The target was a heavy-metal-associated domain-containing protein from *Nocardioides*, a member of a family of small domains that typically bind metal ions. The chain used may be only one domain of the full protein.

Target sequence: MCTSCNCSTAGTQTIDISTPEAAQTWSEEFTLTGVTCGGCAGNVTDAVTNVEGVDRAEVDVARSTLTVHAPSAVPREAIAAAVSAAGYGMG

The site had three parts. One was an edge strand, T12 to D16, which ran on into a loop at I17, S18, T19, P20 and E21. The second was another strand, D55 to D60. The third was the face of a helix, with G38, A41 and G42 at one end and T45, D46, T49 and N50 further along. The site therefore offered exposed strand backbone, small apolar patches and a few charges: acidic D46, E58 and E21, and basic R56.

The binder was a minibinder of 91 residues.

Starting design: SKKSKPKHLRITIPKNPASYKGFTVTVKLNGATLEGKYSQDGKKHIADAMLYDKKGNLVKLWRYTAKDPSKVPKKFPELMREAAADLLELQ

Here is the predicted structure of the unmutated complex.
Amino acid sequence: MCTSCNCSTAGTQTIDISTPEAAQTWSEEFTLTGVTCGGCAGNVTDAVTNVEGVDRAEVDVARSTLTVHAPSAVPREAIAAAVSAAGYGMG
Amino acid sequence: SKKSKPKHLRITIPKNPASYKGFTVTVKLNGATLEGKYSQDGKKHIADAMLYDKKGNLVKLWRYTAKDPSKVPKKFPELMREAAADLLELQ
């Protein structure tokens, strides 16, 4: 037991990435069109995370996919509308 | 030799990113880059992670948002852990 190990510095911490943990209640993956660069991915994730109910958005540029995470299902049409408003397509 | 790399990565981040106005952290491993960013837009707390491959291409982007800052101390380390795991996978 590390009872007196003050491994954390004031205001900071060090995380060990050897056993990642993922906890989420809902997620869905969508195909994007027109997203070919980092700026495009940023615009899409910004638009999608502004949709009510969305916790996290991930864009895989190489695969042209958007993954949305939320505590409960988010209407696909709301996500598609946000992507379209940002100037991109969603399949 | 190029045999074994540690299957773990240590990243230093703020314990409570919400107490910051904003910050950026960059992690480099064998030519690949992970950039973590925290920002605040009004009442919305935004955590981004961007993964670049060894050629400098953006591979994946994660964005987490929350209106409740009490969730950031838990969610931001989780986001960075997932992104760092993908950084290790690029090896």
């Amino acid at each position: 037991m590390c009872t007196s190990c003050n491994c954390s510095t004031a205001g900071t911490q060090t995380i060990d990435i050897s056993t990642p943990e993922a906890a989420q209640t809902w997620s869905e993956e969508f195909t994007l069109t027109g997203v070919t660069c980092g700026g495009c991915a940023g615009n899409v994730t910004d638009a999608v995370t502004n949709v009510e109910g969305v916790d996290r958005a991930e864009v895989d540029v190489a695969r042209s996919t958007l993954t949305v995470h939320a505590p409960s299902a988010v209407p696909r049409e709301a996500i598609a509308a946000a992507v379209s408003a940002a100037g991109y397509g969603m399949g | 030799s190029k045999k074994s790399k540690p299957k773990h990565l240590r990243i230093t981040i703020p314990k409570n990113p919400a107490s910051y106005k904003g910050f950026t952290v960059t992690v480099k491993l064998n030519g690949a880059t992970l950039e973590g960013k925290y920002s605040q837009d009004g009442k919305k707390h935004i955590a981004d992670a961007m993964l670049y491959d060894k050629k400098g291409n953006l591979v994946k982007l994660w964005r987490y948002t929350a209106k409740d800052p009490s969730k950031v101390p838990k969610k931001f380390p989780e986001l960075m852990r997932e992104a760092a795991a993908d950084l290790l996978e690029l090896q």

Its first strand, L9 to I13, paired with the target's edge strand through backbone hydrogen bonds. Its fifth strand, V59 to T65, paired with the target's D55 to D60 strand and also faced the helix. Its own helix, including L79, R81, E82, A84 and A85, lay over R56 and the I17 to P20 loop.

The structures and binding effects described here are plausible, but all of them are computed predictions, not measurements.

The starting design was the first template. A variant replaced it only if it was predicted to bind better.

## Trial 1: R10K, R63I, L79I

With R10K, R63I and L79I made together, binding to the target was predicted to be far poorer, so the template stayed. In the template, R10 lay against the target's T14, and L79 covered R56. R63, in the fifth strand, touched T45 and T49 and formed a salt bridge with D46. For the variant, the model gave no dependable placement on the target, so its new contacts could not be read. R63I removed a positive charge from beside an acidic residue, which may have contributed, but the three mutations were never separated.

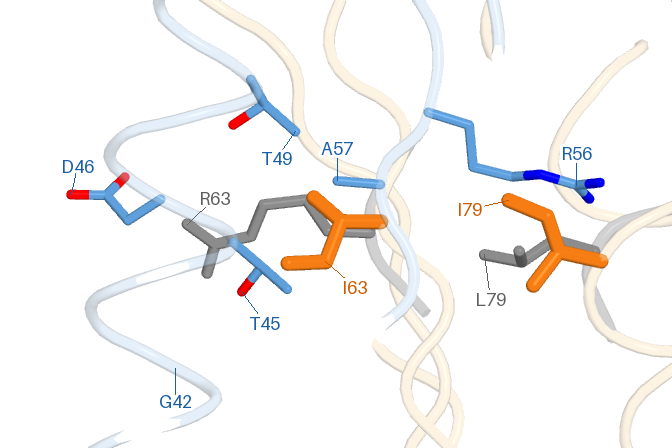
Close-up of R63I and L79I laid onto the earlier design's pose, near target residues T45, D46, T49 and R56; old side chains are gray, new ones orange and target residues blue. Here and below, any dashes link polar atoms that lie close in one sampled model; a bond that most other predictions lack is treated as absent in the text.

## Trial 2: L58W, R81K, E82N

When the binder took on L58W, R81K and E82N, its engagement with the target was expected to be impaired, and the template was kept. L58, in the loop before the fifth strand, had rested on the target's G38 and V61. In the helix, R81 had lain against I17 and P20, while E82 had formed a salt bridge with R56. The variant's pose was too uncertain to show what replaced these contacts. E82N gave up the negative charge facing R56, a plausible part of the loss, though the other two mutations could have mattered as much.

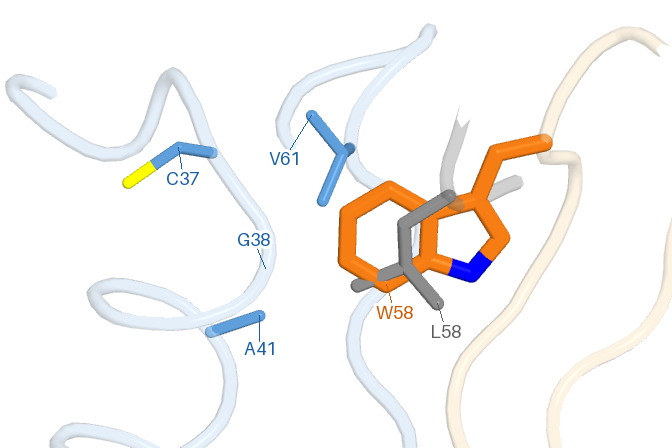
Close-up of L58W with target residues C37, G38, A41 and V61.

## Trial 3: K7T, L58I, V59L

The consequence of K7T, L58I and V59L for complex formation with the target was, by prediction, a large loss. The template did not change. K7 had only skimmed the target's I17 and S18. L58 had rested on G38 and V61, and V59 had bonded to V61 backbone to backbone. Again the model could not place the variant reliably. All three mutations kept or reduced side-chain size without adding charge, and nothing in the contacts showed which one did the harm.

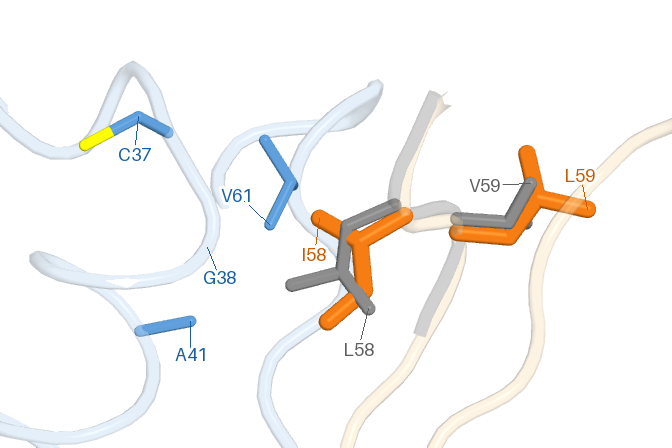
Close-up of V59L and L58I with target residues C37, G38, A41 and V61.

## Trial 4: I11F

With I11F made, binding to the target was predicted to be poorer, and the template stayed. This was a single mutation, so the effect belonged to it alone. I11 sat in the middle of the first strand, paired with the target's I15 through the backbone, its side chain against I15 and I17. No trustworthy pose emerged for F11. Phenylalanine is also apolar, so the likelier problem was its larger, aromatic side chain in a place that had held isoleucine.

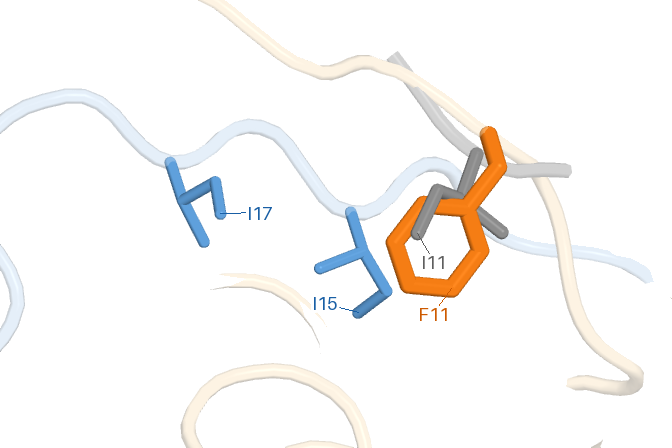
Close-up of I11F with target residues I15 and I17.

## Trial 5: K67R, L79F, R81K

When the binder took on K67R, L79F and R81K, its engagement with the target was expected to be impaired, so the template was retained. K67, in the loop after the fifth strand, had made no steady contact with the target. L79 had covered R56, and R81 had lain against I17 and P20. The variant's placement was not dependable. K67R and R81K both kept a positive charge, while L79F brought in a bulky aromatic ring, but the contacts could not assign the loss to any of them.

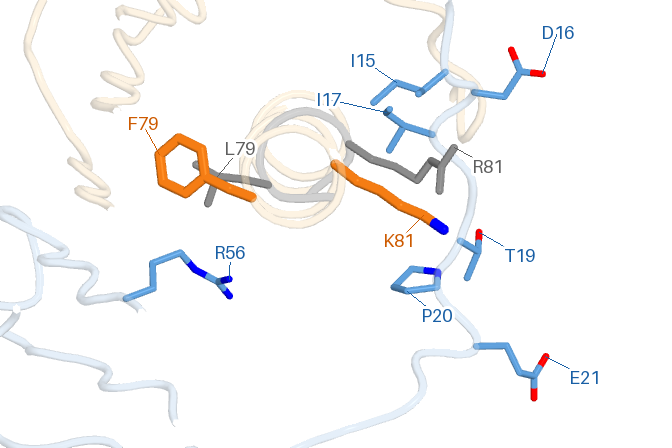
Close-up of R81K and L79F with target residues including I17, P20, E21 and R56.

## Trial 6: I13V, T65K

The consequence of I13V and T65K for complex formation with the target was a predicted gain, and this variant became the template. V13 kept the first strand's backbone pairing with the target's Q13 and now touched I15 as well. At the end of the fifth strand, T65 had only lain against T49. K65 kept that contact and added a salt bridge with D46, a hydrogen bond to N50 and backbone pairing with D55. K44 lost its own hydrogen bond to N50. A positive charge beside acidic D46 was a reasonable source of the gain, though I13V came with it and was not tested apart.

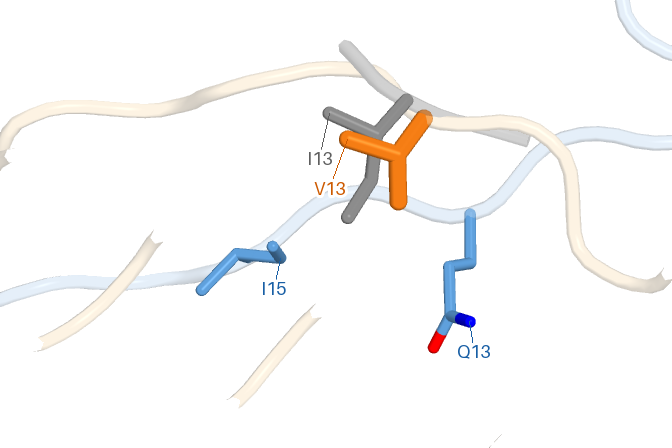
Close-up of I13V with target residues Q13 and I15.

## Trial 7: K7E

With K7E made, binding to the target was predicted to be comparable, so the template stayed. The mutation reversed the charge of a loop residue just before the first strand. Lysine had come only loosely near the target's I17 and S18, and glutamate did the same. The side chain probably sat too far out for its charge to count.

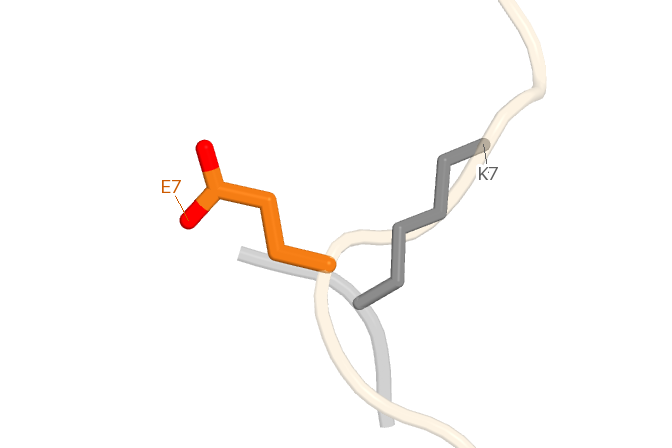
Close-up of K7E, with no target residue close enough to be drawn.

## Trial 8: Y20A

When the binder took on Y20A, its engagement with the target was expected to be preserved, and the template was kept. Y20 lay in a loop and just grazed the target's G11. A20 lost even that. Removing a large aromatic side chain seemed to cost little here, presumably because it had contributed so little to the interface.

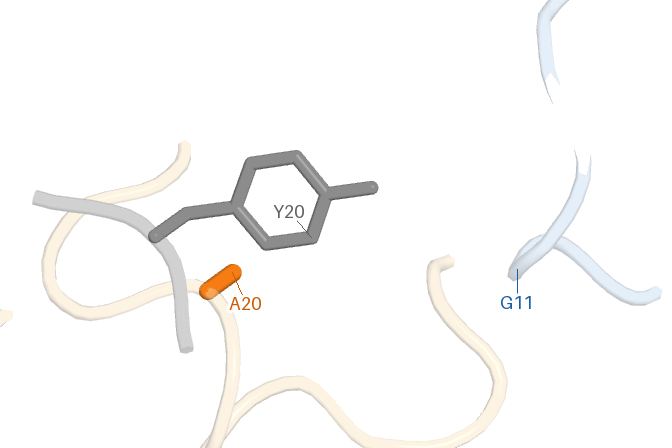
Close-up of Y20A with target residue G11.

## Trial 9: E82D

The consequence of E82D for complex formation with the target was a predicted gain, and D82 was carried forward into the template. The mutation stood alone. E82, in the binder's helix, had bridged to R56 while lying uncomfortably close to the like-charged E58. D82 did both of these things too. Aspartate carries the same charge on a shorter side chain, but the listed contacts were unchanged and did not explain the improvement.

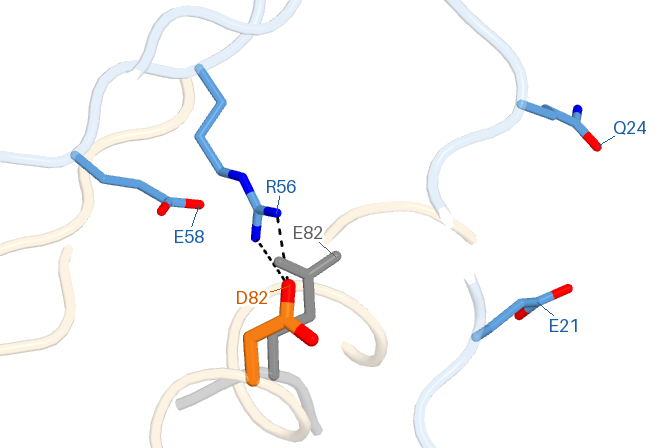
Close-up of E82D with target residues E21, Q24, R56 and E58.

## Trial 10: L9A, K67R, P77V

With L9A, K67R and P77V made, binding to the target was predicted to be comparable, and the template stayed. A9 kept the backbone pairing with the target's I17 and lay against it. R67, like K67, found no steady contact. V77, at the start of the helix, still touched I15, as P77 had. Elsewhere, T12 gained a hydrogen bond to T14 and R81 a salt bridge with E21, while V13 lost its contact with I15 and L88 its contact with I17. These gains and losses may have roughly balanced.

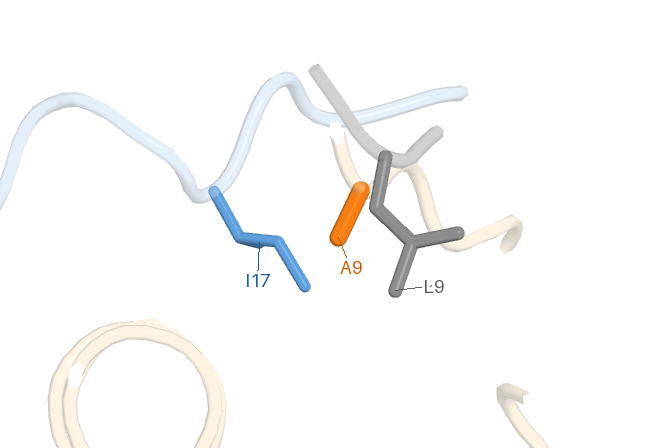
Close-up of L9A with target residue I17.

## Trial 11: R81I

When the binder took on R81I, its engagement with the target was expected to be preserved, so the template did not change. In the current template, R81 lay against I17. I81 touched I15, I17 and P20. The backbones of P14 and P73 gained hydrogen bonds to the target's Q13, while L88 moved off I17. An apolar side chain suited this apolar patch, which may have made up for the lost charge.

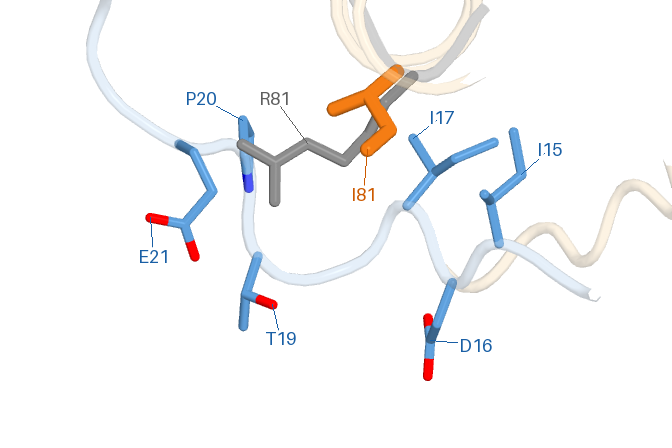
Close-up of R81I with target residues including I15, I17, P20 and E21.

## Trial 12: S19D, V59L, P77I

The consequence of S19D, V59L and P77I for complex formation with the target was a predicted gain, and all three mutations entered the template. D19, in a loop, came only faintly near the target's G11. L59 kept the backbone pairing with V61 that V59 had made, and I77 stayed against I15. Around them, T12 gained a hydrogen bond to T14, M80 reached I17, and R81's side chain bonded to the backbone of D16. V13 lost its touch on I15, and L88 lost I17. V59L had also appeared in the failed group of trial 3, so its effect may depend on its companions or on the template. The contacts did not show which mutation helped.

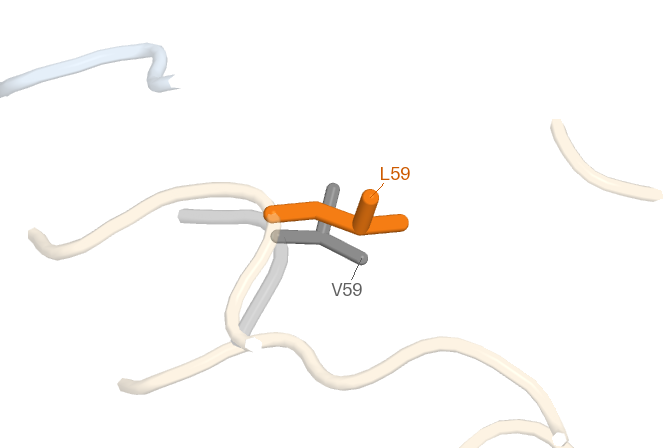
Close-up of V59L, with no target residue close enough to be drawn.

## Trial 13: N57D

With N57D made, binding to the target was predicted to be comparable, and the template stayed. Residue 57 lay in the loop leading to the fifth strand. Neither asparagine nor aspartate made a steady contact with the target, so the added negative charge probably had nothing close enough to act on.

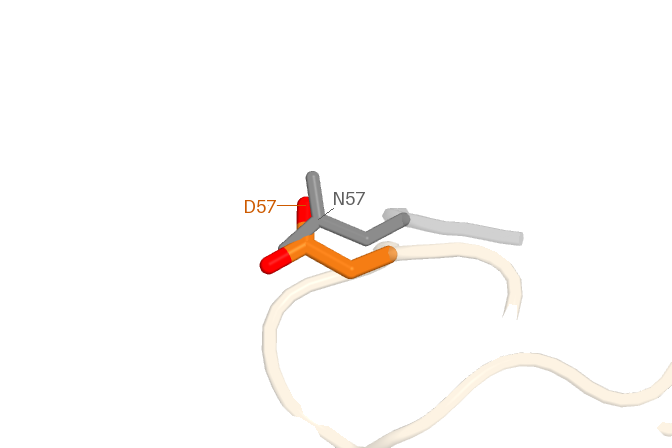
Close-up of N57D, with no target residue close enough to be drawn.

## Trial 14: L9K, L61V, L79E

When the binder took on L9K, L61V and L79E, its engagement with the target was expected to be severely impaired, so the template was kept. L9 had paired with the target's I17 and lain against it. L61 had filled the space by A41 and T45 while pairing with V59, and L79 had covered R56. The model found no reliable pose for the variant. L9K put a charge where an apolar side chain had met I17, one likely cost among three unseparated changes.

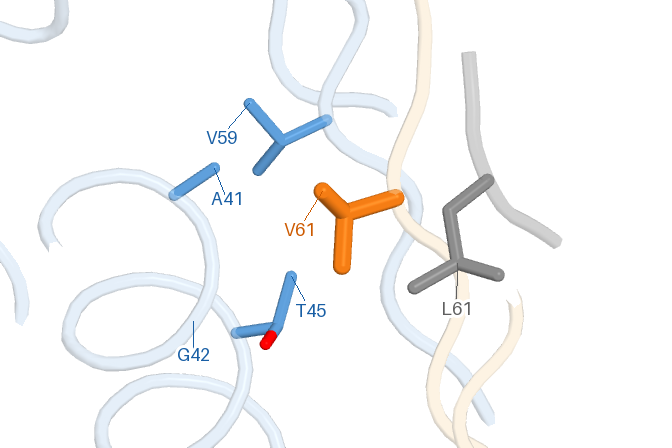
Close-up of L61V with target residues A41, G42, T45 and V59.

## Trial 15: K65Y, L79Q, D82Q

The consequence of K65Y, L79Q and D82Q for complex formation with the target was, by prediction, a large loss, and the template stayed. This time the contacts could be read. K65 had bridged to D46, bonded to N50 and paired with D55; Y65 only hovered near T49, N50 and D55. Q79 still covered R56 and gained a hydrogen bond to it. Q82 lost the salt bridge with R56. K44 picked up a bridge to D46, evidently not enough to compensate. Replacing two charged side chains with neutral ones, each opposite a target charge, was the likeliest reason.

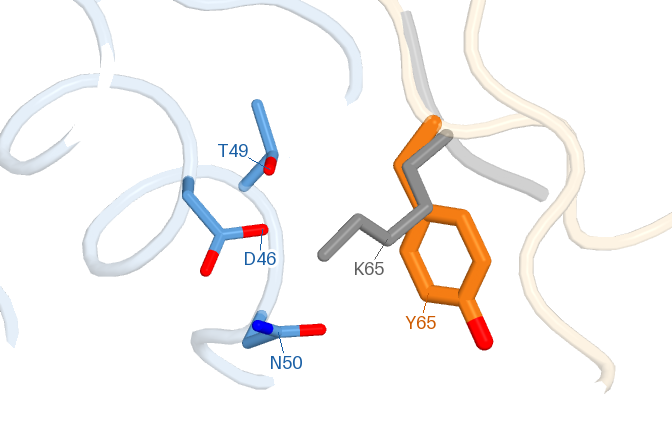
Close-up of K65Y with target residues D46, T49 and N50.

## Trial 16: V72S, L79I, A84G

With V72S, L79I and A84G made, binding to the target was predicted to be better, and the variant became the template. S72, in the helix, touched the target no more than V72 had. I79 still covered R56. G84 mostly gave up A84's contact with I17. Elsewhere, V13 regained I15, P14's backbone bonded to Q13, and K67's side chain bonded to the backbone of V54. Against that, R10 lost D16, T12 its bond to T14, and K44 its bond to N50. The contacts were mixed and did not settle where the gain came from.

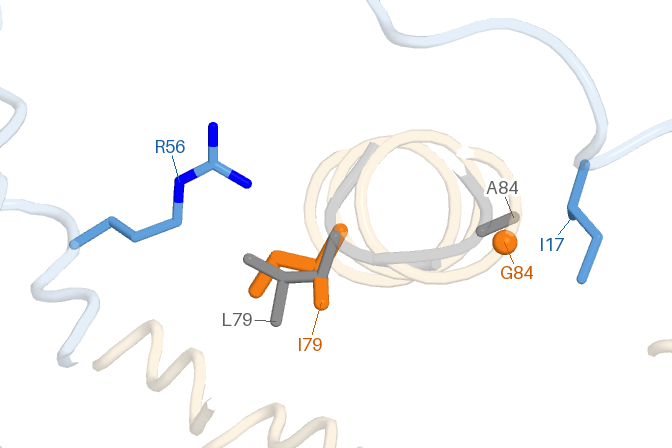
Close-up of L79I and A84G with target residues I17 and R56.

## The final design

The variant from trial 16 was the overall best, predicted to bind far better than the starting design, with a confidently modelled interface.

Final design: SKKSKPKHLRITVPKNPADYKGFTVTVKLNGATLEGKYSQDGKKHIADAMLYDKKGNLLKLWRYKAKDPSKSPKKFIEIMRDAGADLLELQ

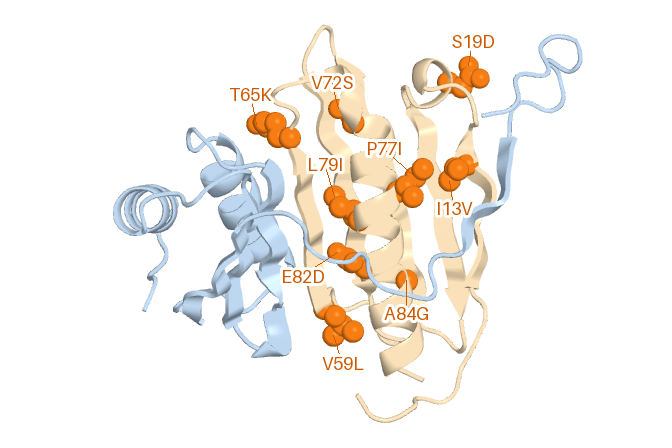
The whole final complex, with the target in pale blue, the binder in pale orange and the side chains that differ from the start as orange spheres.

## What this target wants from a binder

The predictions favored a binder that extended both target strands. In the first strand, L9, I11 and V13 paired with I17, I15 and Q13. These positions called for apolar side chains of modest size: phenylalanine at 11 was predicted to hurt, valine at 13 came with a gain, and alanine at 9 appeared in a group that held level. Lysine at 9 occurred only in a group that failed badly.

In the fifth strand, L59, L61, R63 and K65 paired with the other target strand. L61 filled the space by A41 and T45, while R63 and K65 placed positive charge near D46. The groups that removed either charge were predicted to do far worse, so a basic side chain looked preferable at both.

On the helix, position 82 favored a negative charge facing R56, with aspartate predicted better than glutamate. Both groups that neutralized it lost ground. Position 79 covered R56, but isoleucine there appeared in one failing group and one improving group, so its own value stayed open. Position 81 tolerated isoleucine as well as arginine, and position 77 accepted apolar side chains against I15.

The predictions advised against bulky aromatics in the middle of the first strand and, more tentatively, against losing the charges that face D46 and R56. Positions 7, 20 and 57 barely met the target, and the single changes tried there made little predicted difference.